Residue replacements in an antibody Fv against a GIY-YIG domain-containing protein

The target is a GIY-YIG domain-containing protein, or possibly one domain of it: MKTYYVYILQCSDNLTYTGITNNLSRRLDEHQKGINKSCFTFKRRPLKLIFEQVFNDIEQAIRFEKKIKKWSSKKKYALANGKYDLLQILSECRNATHSNYKPLRYREFN

The starting Fv, with heavy (H:) and light (L:) chains each numbered sequentially: VH: QVQLQESGPGLVKPSETLSLTCTVSGFSVKFFSLHWVRQAPGKGLEWLGVIFPFGNTNYNTPFTSRLTISVDTSKNQFSLKLSSVTAADTAVYYCARLGAFQKHHWGQGTLVTVSS VL: EIVLTQSPDFQSVTPKEKVTITCRASQSVSDRLHWYQQKPDQSPKLLIKHASTLESGIPSRFSGSGSGTDFTLTINSLEAEDAATYYCQQSLQLPITFGQGTKLEIK

Predicted starting complex, target first:
């Protein structure tokens, strides 16, 4: 059974990148080495893996990636750090002004 | 901090259904694949199955007809039901989050004995 | 399904000695091979991930090597607290499988 990964990278400017791959080790190495100069992550190295989720079904992996890819970096950090209550608040923020929310501060990888 | 804790009856009669719940804190069960593993007394580890985000499951071949893994996102829990149990199902049952590149988190395990 | 075969099944060892445990996979698992330590009445504890990456908080006397089908866990200068059962596990494909275990005892 083949495996697929949806993953989130923390960039050097604390923005986030969301990707999907069938070989996470190779893809991480490619990101860090900057093989694709047009990739969002090229100018934002070094990178840190902060989240990954495995699937055995490519369509479920794509569905998950599409679900989280458009999330703000604050929501992606909340997901990566296990901040369940904060994730609920950020999911509801479309009913409130954005100016009342502060960026989620990234914590060192655990 | 991530914690997983198994709960359920420690004694189940043959032919009945073994039912366990894993209560999770420190992450949302909605976004992670979640595993059940068991260990018969004095034996090795045996993977039972996984539930993925969106509810798809994959069960180890010997268990495909008897095993159900489900999730309750409102309680941040996931569960195991194993039907038609026999003495061979006596084991310590673990729930776990098994990341590929992240830390692995295991519950402390719960012994279930199948006996008349 | 990928079968993992460990060797030896059991080893009685003297403190300060080097201990080597092997795991052989029935087909290539690339680097998707992990090592666990389990003490009596405890859940498994991850030692080494992806064949050779030491998990945080694990003593540096533990190391792993190998790729493909042949993998080794090494304990340099064994300590009394290292008496446990050790398992290899592959995560390349489902079902997830474990080796049968290697029990280390202290003389």
């Amino acid at each position: 059974m083949k495996t697929y990964y949806v993953y989130i990278l923390q960039c050097s400017d604390n923005l986030t990148y969301t990707g999907i791959t069938n070989n996470l080790s190779r893809r991480l190495d490619e990101h860090q080495k900057g093989i694709n100069k047009s990739c969002f992550t090229f100018k934002r190295r070094p990178l840190k893996l902060i989240f990954e989720q495995v699937f055995n079904d490519i369509e479920q992996a794509i569905r998950f990636e599409k679900k989280i890819k458009k999330w703000s970096s604050k929501k992606k950090y909340a997901l990566a750090n296990g901040k369940y209550d904060l994730l609920q608040i950020l999911s509801e923020c479309r009913n409130a002004t954005h100016s009342n929310y502060k960026p989620l501060r990234y914590r060192e990888f655990n | 901090q991530v914690q997983l804790q198994e709960s359920g009856p420690g004694l189940v009669k043959p032919s009945e259904t073994l039912s366990l719940t894993c209560t999770v804190s420190g992450f949302s069960v909605k976004f992670f694949s979640l595993h059940w593993v068991r260990q018969a007394p004095g034996k090795g580890l045996e993977w039972l199955g996984v539930i993925f985000p969106f509810g798809n499951t994959n069960y180890n071949t010997p268990f495909t007809s008897r095993l159900t893994i489900s999730v309750d996102t409102s309680k941040n829990q996931f569960s195991l039901k194993l039907s038609s149990v026999t003495a061979a199902d006596t084991a310590v049952y673990y729930c776990a989050r098994l990341g590929a590149f992240q830390k692995h988190h295991w519950g402390q395990g719960t012994l279930v004995t199948v006996s008349s | 399904e990928i079968v993992l075969t460990q060797s030896p099944d059991f080893q009685s060892v003297t403190p300060k000695e080097k201990v080597t445990i092997t795991c052989r996979a029935s087909q290539s698992v690339s680097d998707r091979l992990h090592w666990y330590q389990q003490k009596p009445d405890q859940s498994p504890k991850l030692l080494i991930k992806h064949a050779s990456t030491l998990e945080s908080g694990i003593p540096s006397r533990f190391s792993g090597s190998g790729s493909g089908t042949d993998f080794t866990l090494t304990i340099n200068s064994l300590e009394a607290e290292d008496a446990a059962t050790y398992y290899c596990q592959q995560s390349l494909q489902l079902p997830i499988t474990f080796g049968q275990g290697t029990k280390l005892e202290i003389k």

All structures and changes in binding described here are computational predictions, and none has been checked by measurement.

The first candidate changes H:phenylalanine 101 to valine in CDR-H3 and scores above the starting design, becoming the current lead. The phenylalanine touches target Leu24, Ser25, Leu49 and Glu52, with a backbone hydrogen bond to Glu52. Valine rests on just the strand residues Leu49 and Ile50, while H:Phe32 gains contact with target Gly82. A compact hydrophobic side chain may sit more comfortably against this strand.

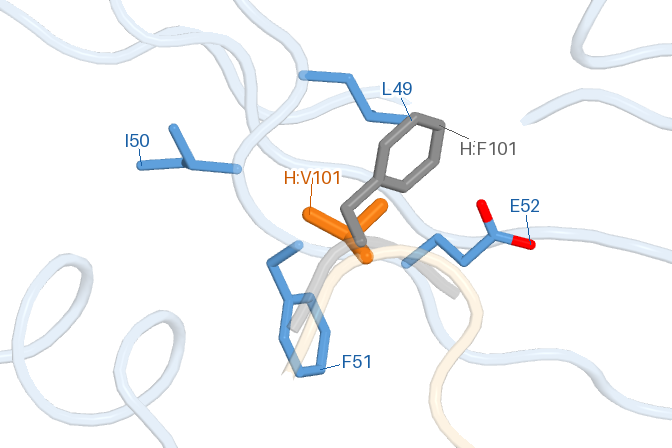
H:phenylalanine 101 (gray) to valine (orange), with the old binder laid onto the new pose and target Leu49, Ile50, Phe51 and Glu52 in blue. Only one of the repeated predictions is pictured each time, with dashes for its possible hydrogen bonds; the text goes by what most predictions agree on, which may be fewer bonds.

Changing H:proline 53 to serine in CDR-H2 is predicted to destabilize the complex strongly. Proline lies against target Gln53, Phe55 and Phe64, whereas the serine variant cannot be placed reliably. A small polar residue probably gives up both nonpolar contact and proline's restraint on the loop.

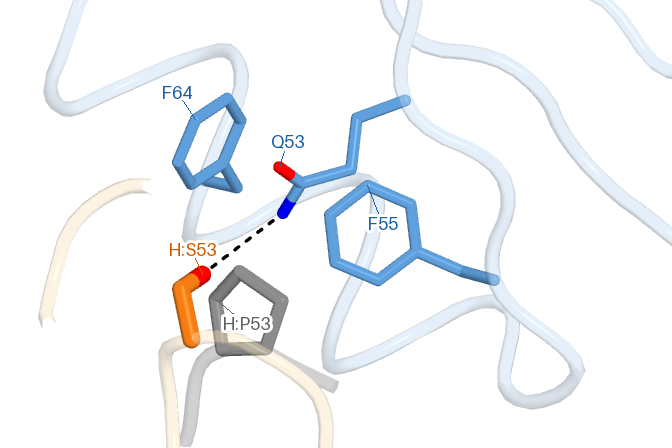
H:proline 53 to serine, beside target Gln53, Phe55 and Phe64.

With H:serine 33 to glutamine in CDR-H1, the design scores below the current lead. Serine's hydrogen bonds to target Gln53 give way to packing on Gln53 and Val54 and a bond to the Val54 backbone. H:Asn58 gains target Asn56, but H:Phe31 loses target Phe64 and Leu79, and H:Pro53 loses target Gln53. The longer side chain may push its neighbors out of position.

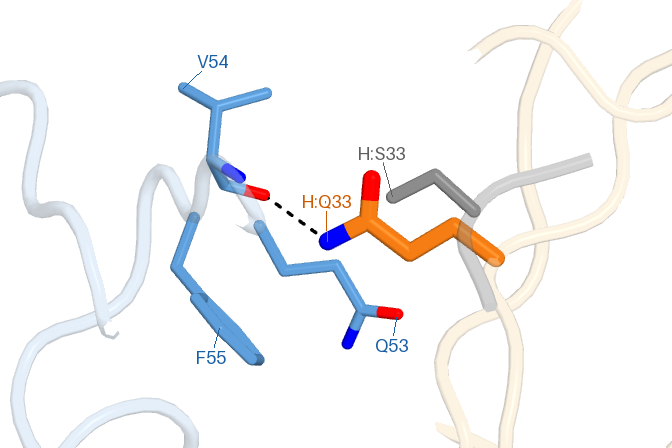
H:serine 33 to glutamine, with target Gln53, Val54 and Phe55.

The replacement of L:arginine 32 to methionine in CDR-L1 is predicted to destabilize the complex. Arginine forms a salt bridge with target Glu52, while the uncharged methionine only grazes target Ser25. H:Phe32 also loses target Gly82, though the missing charge pair is the likelier cause.

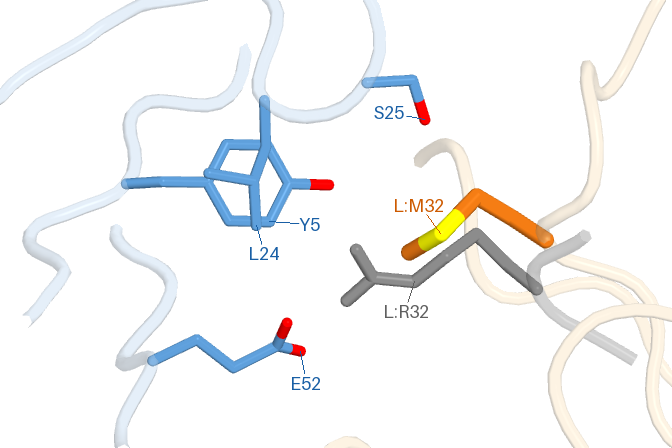
L:arginine 32 to methionine, near target Tyr5, Leu24, Ser25 and Glu52.

Two CDR-H1 replacements, H:serine 28 to aspartate and H:phenylalanine 31 to tyrosine, together score above the current lead and are carried forward. H:Asp28 leans on target Tyr84, where serine made a hydrogen bond between backbones. H:Tyr31 keeps target Phe64, Lys67, Trp71 and Leu79 but drops Tyr84 and Ile89, and H:Phe54 loses target Lys67. These contacts do not explain the gain, and neither replacement can be credited alone.

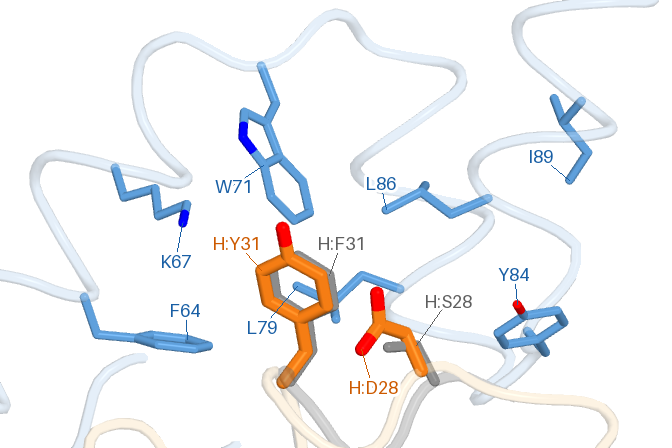
H:serine 28 to aspartate and H:phenylalanine 31 to tyrosine, with target Phe64, Lys67, Trp71, Leu79 and Tyr84.

A candidate combining H:glutamine 102 to methionine in CDR-H3 with L:arginine 32 to histidine scores far below the current lead. Methionine stays against target Phe51 but lacks glutamine's hydrogen bond to the target Ala80 backbone. Histidine makes only marginal contact with target Ser25 and Glu52, without the salt bridge, and H:Ala100 also leaves Glu52. Losing two polar anchors at once plausibly accounts for the large drop.

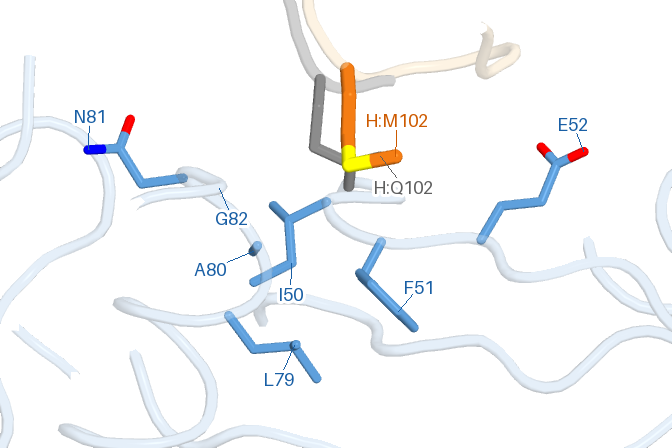
H:glutamine 102 to methionine, near target Phe51, Glu52, Leu79 and Ala80.

Pairing H:asparagine 56 to histidine in CDR-H2 with H:glutamine 102 to serine is predicted to destabilize the complex markedly. Histidine preserves a hydrogen bond to target Asn56 but loses target Gln60. Serine, apparently too short, holds neither target Phe51 nor the Ala80 backbone. Contacts elsewhere are both gained and lost, so the removal of H:Gln102 is a possible cause that remains unproven.

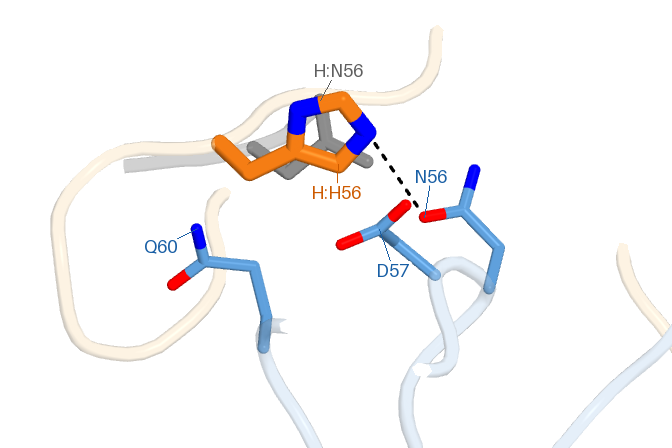
H:asparagine 56 to histidine, with target Asn56, Asp57 and Gln60.

Returning H:valine 101 to phenylalanine scores below the current lead. The ring keeps valine's contacts with target Leu49 and Ile50 and adds Phe51 and Glu52, so touching more residues is not itself an advantage. Valine is now preferred in two backgrounds, perhaps because the ring is harder to accommodate.

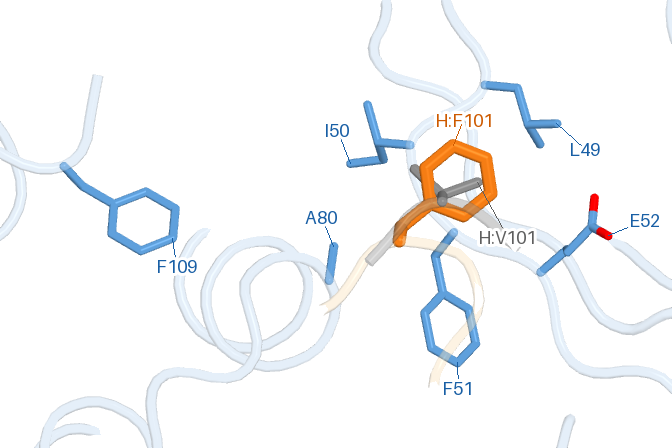
H:valine 101 to phenylalanine, against target Leu49, Ile50, Phe51 and Glu52.

The next candidate carries H:phenylalanine 32 to tyrosine in CDR-H1 and L:arginine 32 to tyrosine, and it scores far below the current lead. The binder shifts on the target. Where H:Phe32 met target Phe51, Leu79 and Gly82, H:Tyr32 only skims Gly82 and Lys83. L:Tyr32 finds no lasting partner, and H:Gln102 loses its bond to target Ala80. Removing the salt bridge to target Glu52 may allow the shift, but the two replacements are not separated here.

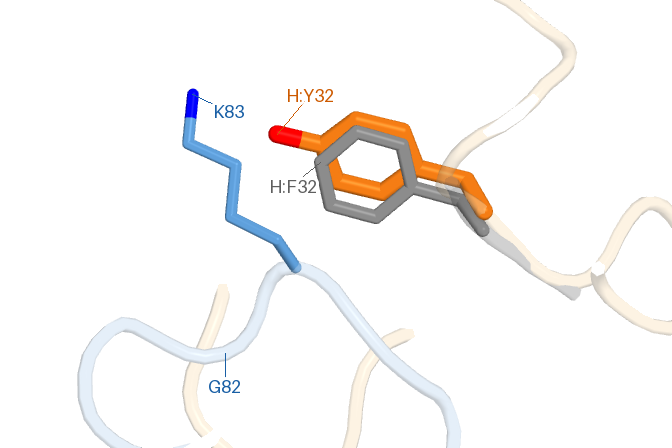
H:phenylalanine 32 to tyrosine near target Gly82 and Lys83, with the old binder laid onto the new pose.

Within CDR-H1, H:phenylalanine 27 to leucine plus H:phenylalanine 32 to isoleucine is predicted to destabilize the complex substantially. Leucine settles on target Gly82 and Tyr84, which H:Phe27 only brushed, but isoleucine gives up target Phe51, Leu79 and Gly82 and scarcely reaches Gln53. H:Arg97 also loses its bond to target Gly82, and new hydrogen bonds elsewhere do not compensate. Spanning this surface may require an aromatic ring at H:32.

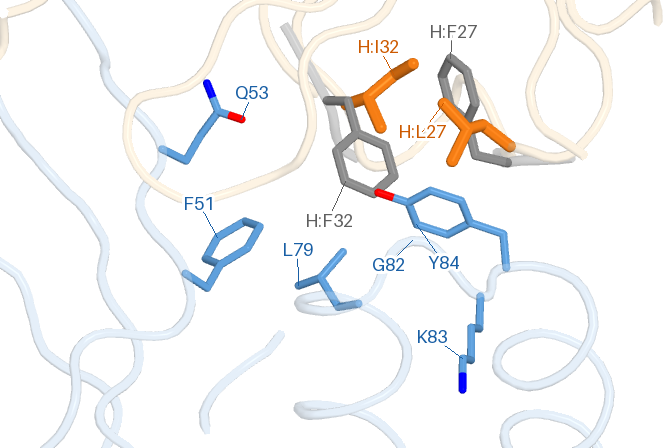
H:phenylalanine 27 to leucine and H:phenylalanine 32 to isoleucine, with target Phe51, Gln53, Leu79, Gly82 and Tyr84.

Changing H:aspartate 28 to serine along with H:asparagine 56 to glycine gives a candidate that scores below the current lead. Serine lets go of target Tyr84. Glycine bonds to target Gln60 through its backbone but loses asparagine's hydrogen bond to target Asn56, which also exchanges H:Thr57 for H:Asn58 as a partner. Either shortened residue could be responsible.

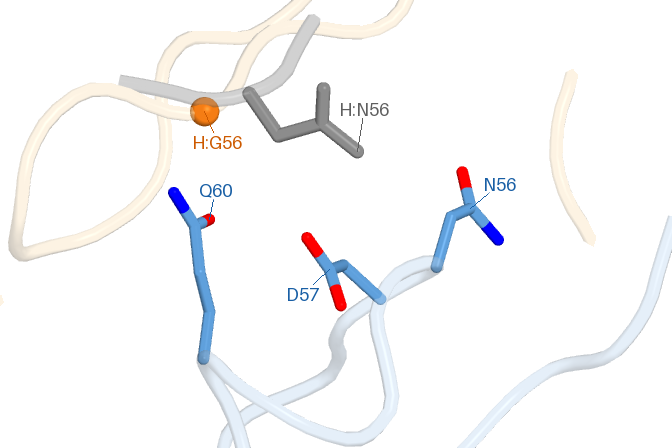
H:asparagine 56 to glycine, beside target Asn56, Asp57 and Gln60.

Together, H:aspartate 28 to asparagine and H:proline 53 to alanine score far below the current lead. Asparagine makes only faint contact with target Tyr84 and Asp85. Alanine retains target Phe64 but loses Gln53 and Phe55. The earlier serine result suggests that removing the proline contributes much of the cost.

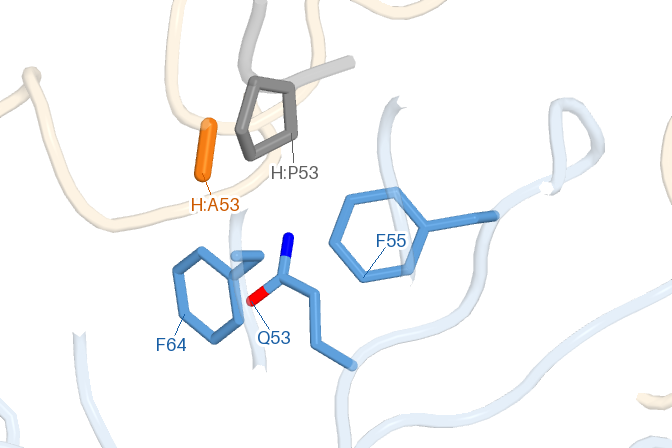
H:proline 53 to alanine, with target Gln53, Phe55 and Phe64.

The combination of H:phenylalanine 27 to aspartate and, in CDR-H3, H:arginine 97 to threonine is predicted to destabilize the complex severely. In the current lead, the arginine lies against target Gly82 and bonds to its backbone, while the phenylalanine brushes the same loop. The variant has no dependable modelled position, so loss of this hold on the loop is only a tentative explanation.

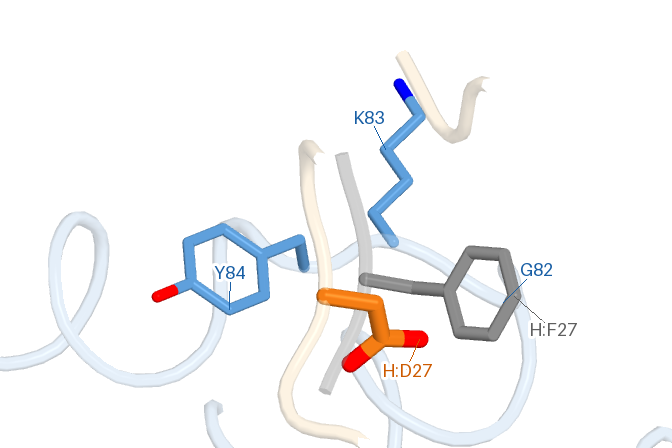
H:phenylalanine 27 to aspartate near target Gly82, Lys83 and Tyr84, with the variant laid onto the earlier design's pose.

The adjacent replacements H:phenylalanine 32 to tyrosine and H:serine 33 to asparagine are predicted to stabilize the complex, and this candidate becomes the current lead. Tyrosine keeps target Leu79 and Gly82, trades Phe51 for Tyr84, and hydrogen bonds to the backbones of Leu79 and Tyr84. Serine bonded to target Gln53; asparagine rests on that residue, bonds to it through its own backbone, and also bonds to the target Val54 backbone. Nearby, H:Tyr31 gains a backbone bond to target Gln53, while H:Asn56 loses its bond to target Asn56.

The added backbone bonds plausibly drive the gain, although neither replacement is tested alone. Asparagine may reach target Val54 with less crowding than glutamine did. H:Tyr32 is evidently acceptable here, which suggests that its earlier result depended on the loss of L:Arg32 or on its neighbor at H:33.

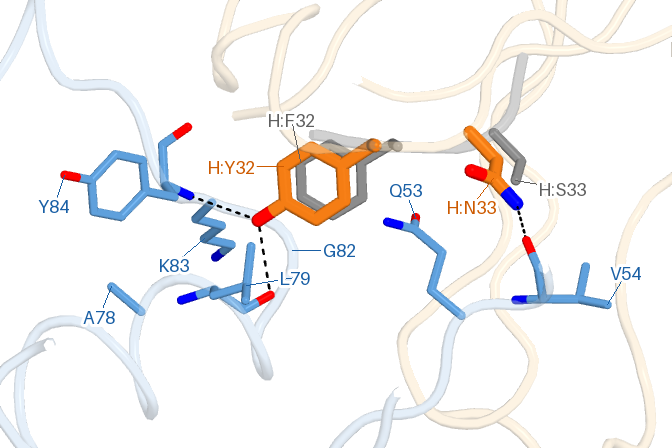
H:phenylalanine 32 to tyrosine and H:serine 33 to asparagine, with target Gln53, Val54, Leu79, Gly82 and Tyr84.

On the light chain, L:arginine 32 to lysine with L:glutamine 93 to threonine in CDR-L3 scores far below the current lead. Arginine both lies against target Glu52 and pairs with its charge, whereas glutamine hardly meets target Thr3 and Tyr5. The variant's placement is too uncertain to assign contacts. Positive charge alone may not substitute for arginine's reach and guanidinium group, but the threonine could also contribute.

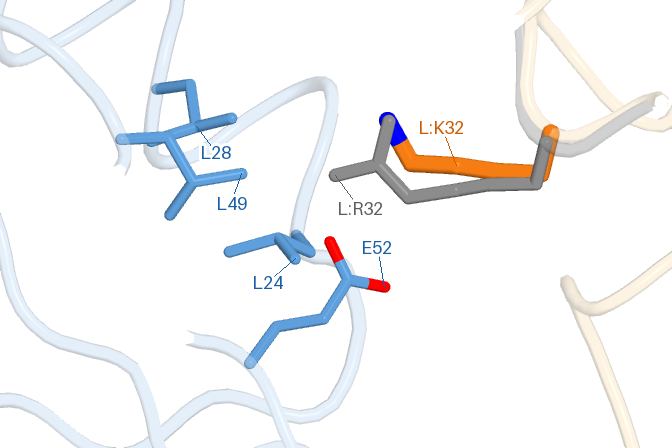
L:arginine 32 to lysine near target Leu24, Leu28, Leu49 and Glu52, with the variant laid onto the earlier design's pose.

In CDR-H2, H:phenylalanine 54 to aspartate and H:asparagine 56 to tyrosine are jointly predicted to destabilize the complex. Phenylalanine covers target Gln60, Arg63, Phe64 and Lys67 along a helix. Aspartate forms a hydrogen bond to Gln60 and a salt bridge with Arg63 but abandons the other two, while tyrosine keeps asparagine's contact with Gln60. The new polar interactions seem not to repay the lost aromatic packing, though the tyrosine's share is unknown.

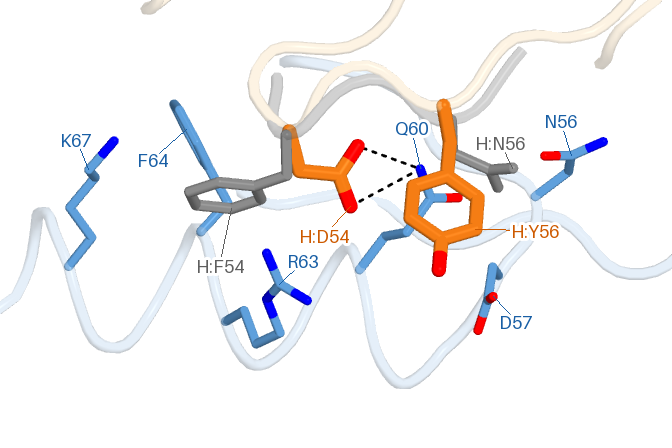
H:phenylalanine 54 to aspartate and H:asparagine 56 to tyrosine, with target Gln60, Arg63, Phe64 and Lys67.

A candidate with H:proline 53 to valine scores far below the current lead. Both residues touch target Phe55 and Phe64, so local contacts do not explain the drop. Among other shifts, H:Phe54 loses target Lys67, L:Arg32 loses its packing on target Glu52, and H:Asp28 approaches the like-charged target Asp85. Taken with serine and alanine, this suggests that proline matters for the loop shape it imposes.

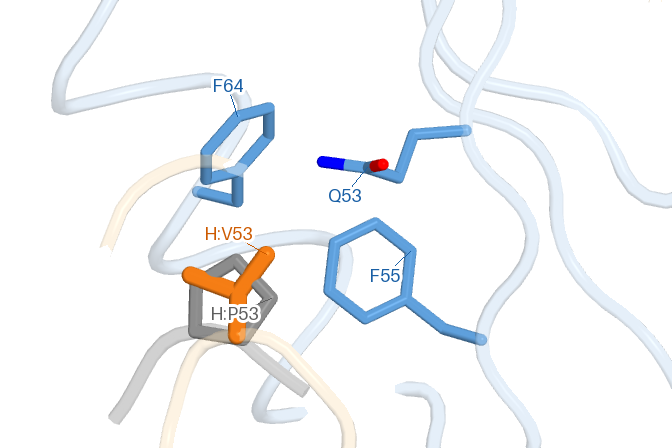
H:proline 53 to valine, beside target Gln53, Phe55 and Phe64.

The best design overall carries H:Asp28, H:Tyr31, H:Tyr32, H:Asn33 and H:Val101. It scores far above the starting design, and its interface is predicted with confidence.

Its sequence: VH: QVQLQESGPGLVKPSETLSLTCTVSGFDVKYYNLHWVRQAPGKGLEWLGVIFPFGNTNYNTPFTSRLTISVDTSKNQFSLKLSSVTAADTAVYYCARLGAVQKHHWGQGTLVTVSS VL: EIVLTQSPDFQSVTPKEKVTITCRASQSVSDRLHWYQQKPDQSPKLLIKHASTLESGIPSRFSGSGSGTDFTLTINSLEAEDAATYYCQQSLQLPITFGQGTKLEIK

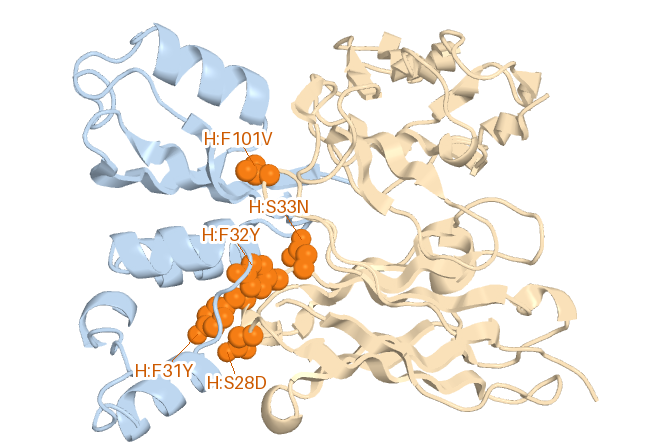
The whole final complex, with the target pale blue, the binder pale orange and side chains that differ from the start as orange spheres.

Against this target, the predictions favor a binder whose heavy-chain loops combine aromatic packing with hydrogen bonds to the target backbone. In CDR-H1, H:Tyr31 lies against target Lys67, Trp71 and Tyr84, while H:Tyr32 and H:Asn33, favored as a pair, bond to the backbones of target Leu79, Tyr84 and Val54. H:Asp28 also engages target Tyr84, although its own contribution is not isolated. In CDR-H2, the models prefer a rigid proline at H:53 against target Phe55 and Phe64, and appear to prefer an aromatic ring at H:54 along the helix.

In CDR-H3, they favor a compact hydrophobic residue at H:101 on the target strand from Leu49 to Phe51. Paired replacements give less direct support for keeping the long polar side chains of H:Arg97, at target Gly82, and H:Gln102, at target Phe51. The light chain's clearest contribution is the salt bridge from L:Arg32 to target Glu52. The predictions argue against replacing that arginine or H:Pro53, and against glutamine at H:33 or phenylalanine at H:101. With less certainty, they also discourage removing the rings at H:32 and H:54, even when new polar contacts appear in exchange.